# Mutating a minibinder against a STAS domain-containing protein

A methionine stood out at the binding site of the target, a STAS domain-containing protein. It sat where a loop gave way to a strand lined with valines and charged residues, and a 67-residue minibinder was modelled with one of its own strands paired along this edge and a helix lying beside it.

Target sequence: MQEYPWYETVSEKDELMQGDFIKECPVIIPPLEISDSMEVKVVEYNTIIMSQSCDLVQRKLDLVLVCPIWPLSEFEKRNDFFKSKKGKEALRQGNVPGYHLLNKCEIKEFETDFLVVDFRNIYGVSLAFLVGLSQKRGDRLRLLPPYREHLSQAFARFFMRVGLPVDIPSFKKR

Starting binder sequence: RSAAERLRELDPEAVELVAARIAELKRRYPGRSFTIRLSVGAEPGDPDAWDSIRFPSYDAFTRFFSQ

Predicted starting complex, target first:
């Protein structure tokens, strides 16, 4: 039995926050190859906002980071590891750095399967565009504490796997 | 369902985003021809599961979405 709710709905008039779901968010994908003609590739993903809430509210960003989200039942069809109980348990425990599991949503009109957040595919979307989009689309899901903070930590941890060099000469020397 | 039928269901905001990108590219690279490839992704981690349509020009793109 769940003691803390995972989700709430918020209206189109509410400020964007980290953990907000933006369904069918259009993103521009760079072409894989250069050709004699220019290509524009656009896709629509169901996404979750990863940028920090304070930066969104204060409009300190030109681009907002979003990650695709996938139903677990669809995700496992394409990845045999996650068909197994072992693979799903690793995902549930946060032991798969590039992916993060979110619980089902049981809110009427917003029901979801378990959801996989894909940290390996991060997109930047104009803040002004997202604000306009959210204002046109009505109610959306919002991930609640502490699960929003768990998501934020998992996202940061994915990038902390690589050692960082610090051997840059001081700017104070002459 | 054909790729064309799926693409006609794109939200107007997505169409506007593509149009704005095309306009930016035309302004930056005058005289270049454009190919527009709209893609709908159905499955995680499988780039071959994408459906797309190629438009040979901006006029073709505009006519497709203006009914």
């Amino acid at each position: 039995m769940q003691e803390y709710p995972w989700y709430e709905t918020v209206s189109e008039k509410d400020e964007l926050m980290q953990g907000d779901f933006i369904k069918e968010c259009p993103v521009i994908i760079p072409p894989l190859e250069i050709s004699d003609s220019m290509e524009v590739k656009v896709v629509e993903y169901n996404t979750i906002i990863m940028s920090q809430s304070c930066d969104l509210v204060q409009r300190k960003l030109d681009l907002v980071l979003v990650c695709p989200i996938w139903p677990l039942s669809e995700f496992e069809k394409r990845n045999d590891f996650f068909k197994s109980k072992k693979g799903k348990e690793a995902l549930r425990q946060g032991n798969v750095p590039g992916y993060h599991l979110l619980n089902k949503c049981e809110i009427k009109e917003f029901e979801t399967d378990f959801l996989v957040v894909d940290f390996r595919n991060i997109y930047g979307v104009s803040l002004a565009f997202l604000v306009g989009l959210s204002q046109k689309r009505g109610d959306r899901l919002r991930l609640l504490p502490p699960y929003r903070e768990h998501l934020s930590q998992a996202f940061a941890r994915f990038f902390m796997r690589v050692g960082l060099p610090v051997d840059i000469p001081s700017f104070k020397k002459r | 369902r054909s790729a064309a039928e799926r693409l006609r269901e794109l939200d107007p905001e997505a169409v506007e985003l593509v149009a704005a990108r095309i306009a930016e590219l035309k302004r930056r690279y005058p005289g270049r021809s454009f190919t527009i490839r709209l893609s709908v992704g159905a499955e995680p981690g499988d780039p071959d599961a994408w459906d797309s349509i190629r438009f040979p020009s901006y006029d073709a793109f505009t006519r497709f979405f203006s009914q």

All structures and binding effects described here were predicted by computation, and none is an experimental observation. Each mutant was compared with its parent, the best design up to that point.

## 1. E13Y

Glu13, in the binder's second helix, rested against target Leu133 and Lys136. Its mutation to tyrosine was predicted to be deleterious. The mutant could not be placed reliably on the target, so its contacts were unknown. A flexible acid may suit the positively charged surroundings of target Lys136 and Arg137 better than a bulky neutral ring.

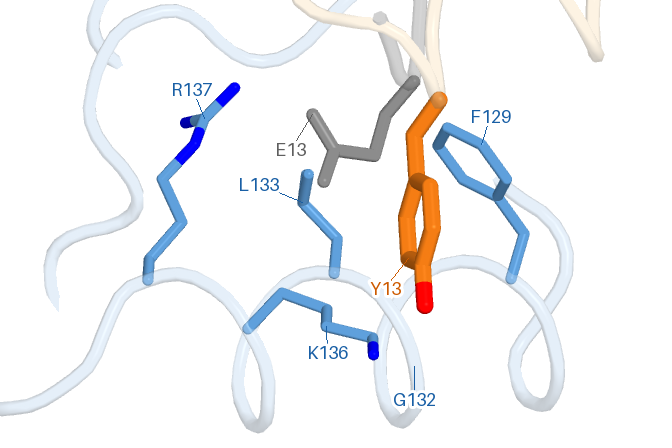
E13Y beside target Leu133, Lys136 and Arg137, with the old side chain in gray, the new one in orange and target residues in blue. Only one of the repeated predictions is pictured each time, with dashes for its possible hydrogen bonds; the discussion ignores those that don't recur across predictions.

## 2. E16Q

In the same helix, binder Glu16 only grazed target Lys136. The glutamine mutant scored below the parent and yielded no dependable model of the complex. Glutamine keeps the size but removes the charge, so a longer-range attraction to the lysine may have been lost, although so faint a contact explained little.

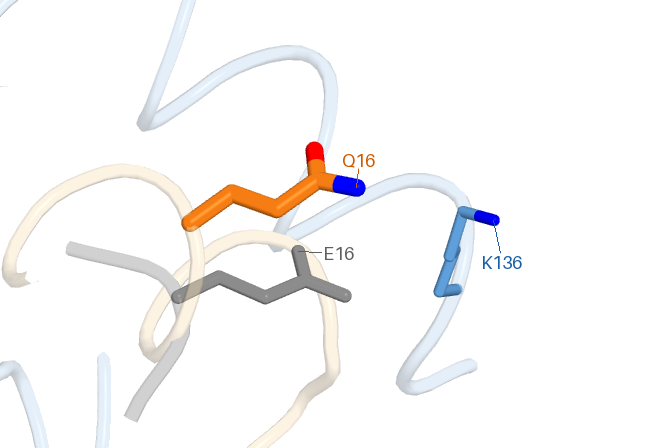
E16Q shown with target Lys136.

## 3. S39N and E43D

Ser39, in the binder's first strand, shared a backbone hydrogen bond with target Val42, while Glu43, in the following loop, formed a salt bridge with target Arg78. Together the mutations were predicted to be deleterious, and the binder's placement became uncertain. The shorter aspartate might have fallen short of the arginine, or asparagine might have suited the strand poorly, but the effects could not be separated.

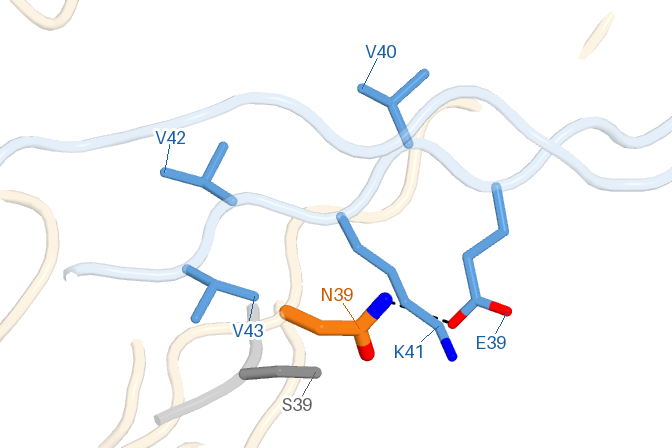
S39N alongside the target stretch from Glu39 to Val43.

## 4. D11S

Binder loop residue Asp11 made a salt bridge with target Arg137 and lay close to the like charges of target Glu24 and Glu44. With serine here, the mutant scored far above the parent and replaced it.

Ser11 hydrogen-bonded to target Glu44 through both backbone and side chain, and also to Arg137. A neutral hydroxyl probably relieved repulsion while satisfying partners of either charge. The binder also shifted: Leu10 reached target Val42, Val18 reached target Val40, and Arg37 gained a backbone hydrogen bond with target Met38. Binder Tyr29, Arg32 and Ser33 lost their contacts with that methionine.

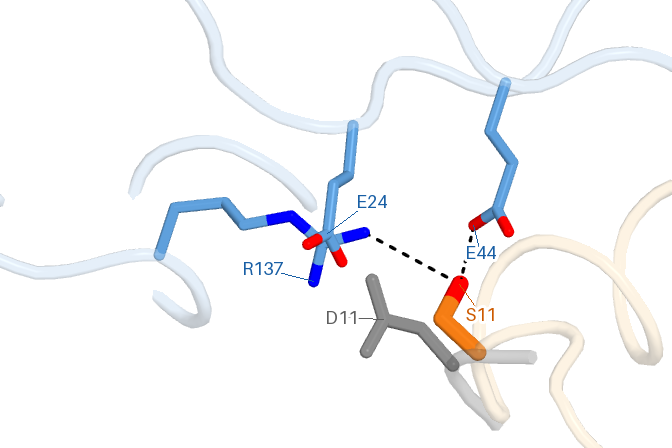
D11S among target Glu24, Glu44 and Arg137.

## 5. S39A

In the new parent, binder Ser39 paired through its backbone with target Val40 and Val42, touched Lys41 and hydrogen-bonded to target Glu39. Alanine was predicted to be neutral and was not carried forward. The backbone pairing and lysine contact survived, the bond to Glu39 disappeared, and binder Trp50 gained contact with target Val42. The hydroxyl therefore seemed dispensable.

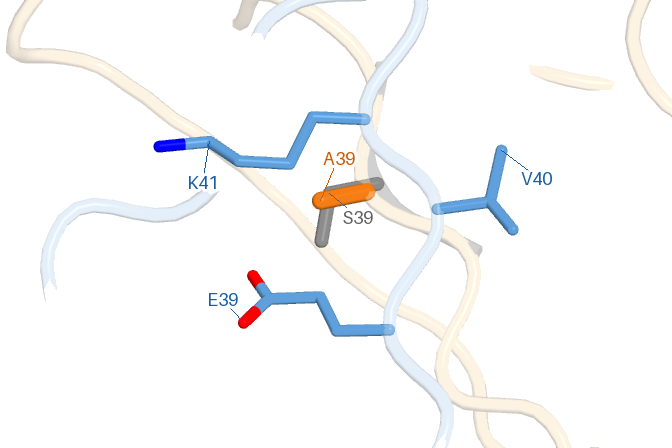
S39A with target Glu39, Val40 and Lys41.

## 6. L10M

Leu10, in a binder loop, lay against target Val42 and Glu44. The methionine mutant scored below the parent. Met10 kept the valine contact but lost the glutamate, suggesting that branched leucine covered this spot better than a slender, more flexible chain.

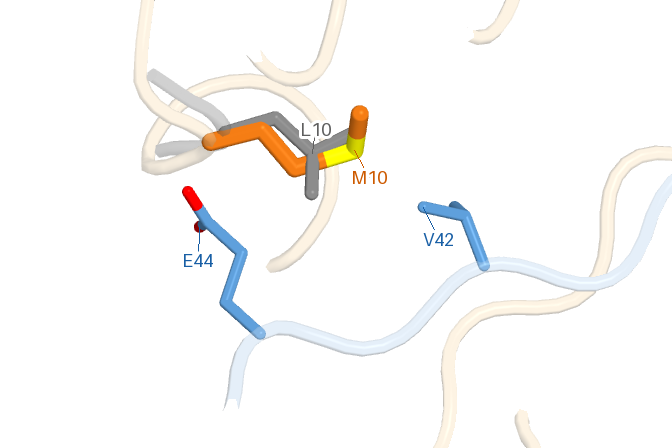
L10M next to target Val42 and Glu44.

## 7. I22K and P44D

Binder Ile22, in the second helix, touched target Met38, and binder Pro44, in a loop, leaned on target Trp70. This pair of mutations was predicted to be strongly deleterious. No trustworthy bound arrangement emerged. Each mutation put a charge where nonpolar surfaces had met, and either could have been responsible.

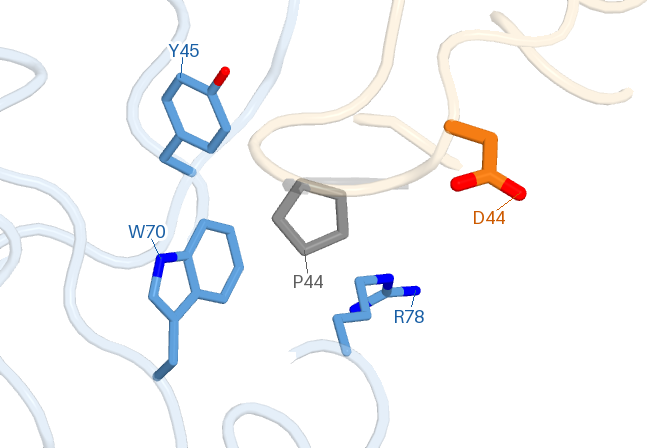
P44D, laid onto the parent's pose, with target Tyr45, Trp70 and Arg78.

## 8. I22F and R37I

Alongside binder Ile22, which contacted target Met38, this mutant changed Arg37 in the first strand. That arginine formed a salt bridge with target Glu39 and backbone hydrogen bonds with Met38 and Val40. The result scored below the parent.

Phe22 reached both target Met38 and Val40. Ile37 kept the backbone pairing and touched target Ser37 and Glu39, but the salt bridge was gone, and binder Leu38 lost contact with target Val40. The missing charge pair was a plausible cause, as was packing disturbed by the larger ring.

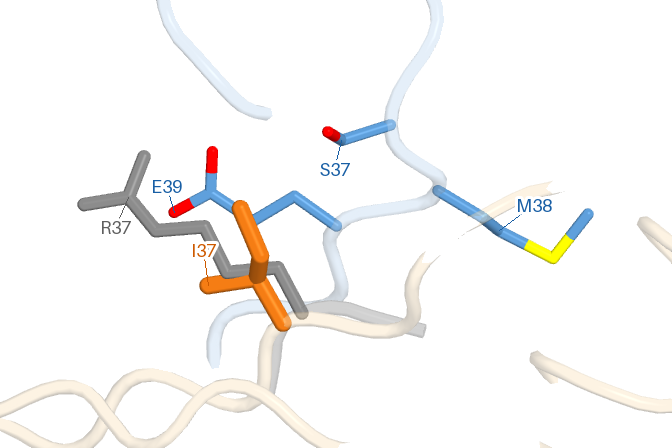
R37I shown against target Ser37, Met38 and Glu39.

## 9. A14F and I36Y

Ala14, in the binder's second helix, sat against target Pro26 and Glu44, whereas Ile36, in its first strand, only brushed target Met38. With aromatic rings at both positions, the mutant scored far below the parent. Its position on the target was unresolved. Phenylalanine may have been too large for the space around alanine's methyl group, though a contribution from the tyrosine could not be excluded.

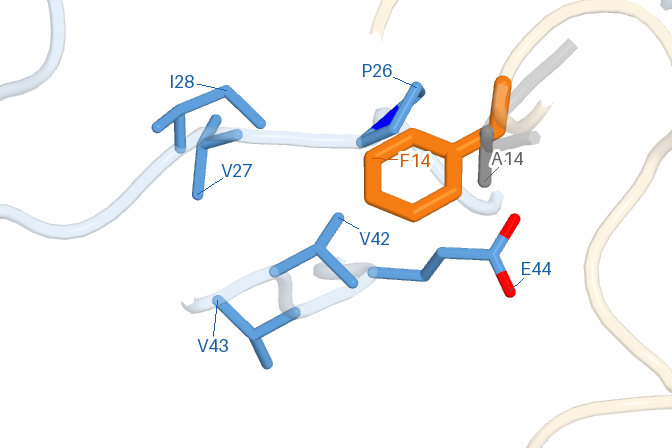
A14F, superimposed on the parent's pose, with target Pro26, Ile28, Val42 and Glu44.

## 10. W50R

From the binder's second strand, Trp50 covered target Ile29, Lys41 and Val43. Arginine in its place was predicted to be deleterious. Arg50 lost that packing and approached the like charge of target Arg78.

Elsewhere, binder Pro44 met target Arg78 and binder Asp48 formed a salt bridge with target Lys41, while hydrogen bonds from binder Ser39 to target Glu39 and binder Gly41 to target Val42 disappeared. The gains apparently did not offset the repulsion and the loss of a broad nonpolar surface.

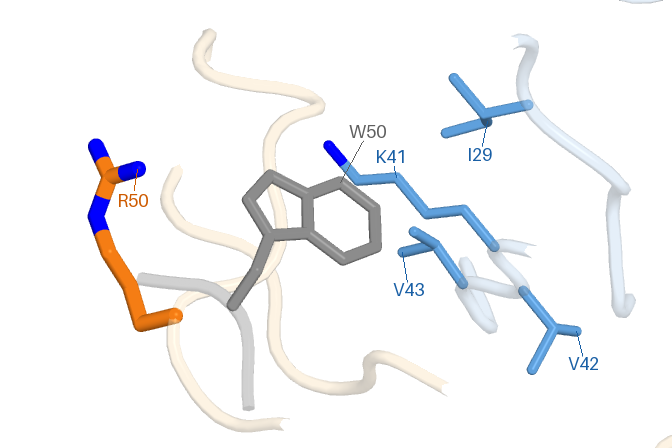
W50R with target Ile29, Lys41, Val42 and Val43.

## 11. L17D

Binder Leu17 projected from the second helix onto target Pro26, Ile28 and Phe129. The aspartate mutant scored far below the parent, with no credible placement on the target. A short, charged side chain would probably have to shed water against this hydrophobic patch while filling it poorly.

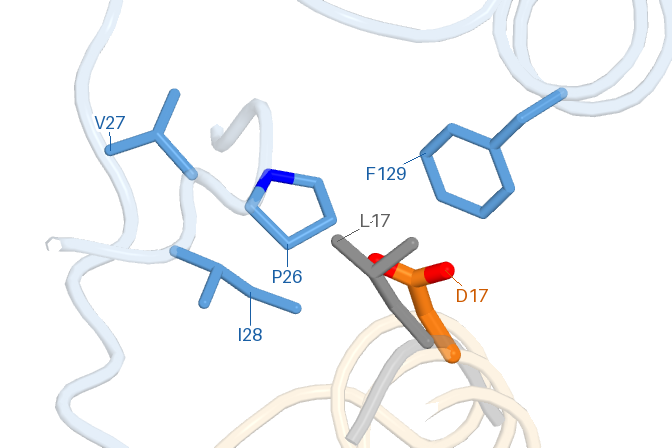
L17D near target Pro26, Val27, Ile28 and Phe129.

## 12. F34Y and T35L

In the loop before the binder's first strand, Phe34 touched target Met38 and Thr35 shared a backbone hydrogen bond with it. The double mutation was predicted to be deleterious. Tyr34 and Leu35 preserved both interactions, so the contacts did not explain the decline.

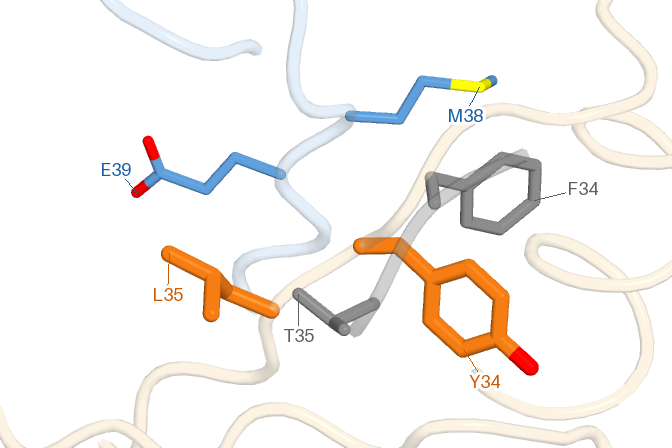
T35L and F34Y with target Met38 and Glu39, the old binder laid onto the new pose.

## 13. A14G and L17S

On one face of the binder's second helix, Ala14 met target Pro26 and Glu44, and Leu17 met target Pro26, Ile28 and Phe129. Shrinking both was predicted to be strongly deleterious. Gly14 and Ser17 hardly reached those partners. Lost hydrophobic packing was the likely reason, and glycine may also have loosened the helix.

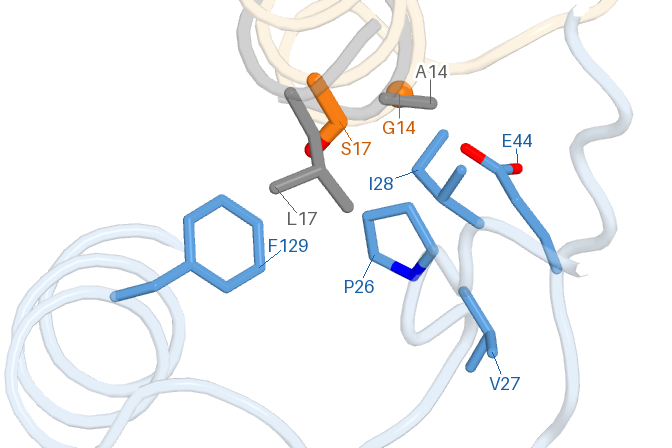
L17S and A14G with target Pro26, Ile28, Glu44 and Phe129.

## 14. F34D and G41P

Binder loop residue Phe34 rested on target Met38, and Gly41, in the binder's first strand, made a backbone hydrogen bond with target Val42. This mutant scored far above the parent, and both mutations were carried forward.

Pro41 gave up the hydrogen bond and settled against target Val43, while Asp34 kept only marginal contact with Met38. Binder Ser33 gained a backbone hydrogen bond with target Asp36, and binder Ser39 lost its bond to target Glu39. Proline may have added nonpolar contact and rigidity, and aspartate may have let the loop rearrange, but neither was tested alone.

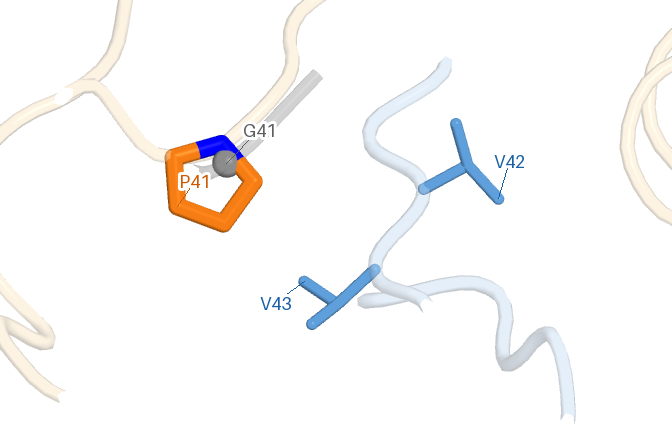
G41P beside target Val42 and Val43.

## 15. L17E and S39A

Binder Leu17 still lay on target Pro26, Ile28 and Phe129, and binder Ser39 paired with target Val40 and Val42 while touching Lys41. The mutant scored below the parent.

Glu17 retained only the Phe129 contact, whereas Ala39 kept all of serine's interactions. Binder Glu13 and Arg21 newly reached target Phe129 and Ile28, respectively. Since S39A had been neutral in the previous parent, a charge on the hydrophobic patch was the likelier cause. Glutamate's longer chain might explain the milder penalty than aspartate's, although the parents differed.

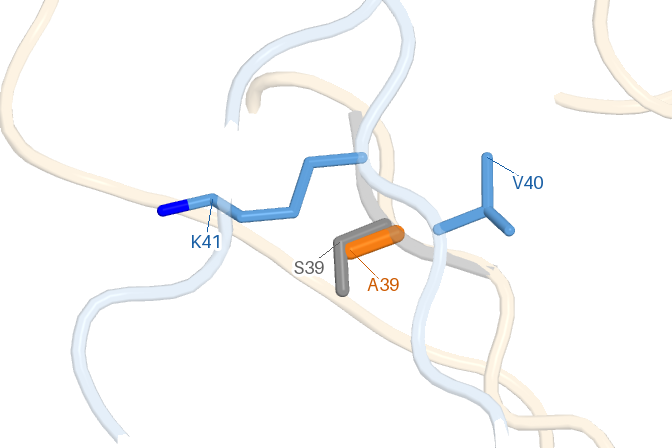
S39A shown with target Val40 and Lys41.

## The resulting design

The best design was mutant 14, which carried D11S, F34D and G41P. It scored far above the starting binder, and its interface was predicted with confidence.

Final binder sequence: RSAAERLRELSPEAVELVAARIAELKRRYPGRSDTIRLSVPAEPGDPDAWDSIRFPSYDAFTRFFSQ

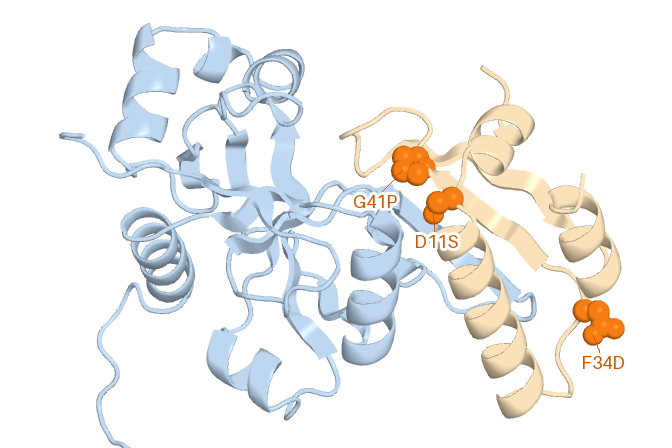
The whole final complex, with the target in pale blue, the binder in pale orange and side chains that differ from the start as orange spheres.

## What the predictions favored

The predictions favored a binder whose backbone paired along target Asp36, Met38, Val40 and Val42, using binder positions 33, 35, 37 and 39. Serine and alanine served about equally at position 39. Arg37 added a salt bridge to target Glu39, and Asp34 and Pro41 were favored as a pair.

Nonpolar side chains flanked this pairing: binder Leu17 on target Pro26, Ile28 and Phe129, a small Ala14 beside it, Leu10 on target Val42, Ile22 on target Met38, and Trp50 across target Ile29, Lys41 and Val43. At the charged edge, the preferred binder had a small neutral hydrogen-bonding residue at position 11 and glutamates at 13 and 16.

The features to avoid were an acid close to target Glu24 and Glu44 and charges at the nonpolar contacts, especially binder positions 17 and 50. Double mutants also suggested, less directly, keeping position 14 neither larger nor smaller than alanine.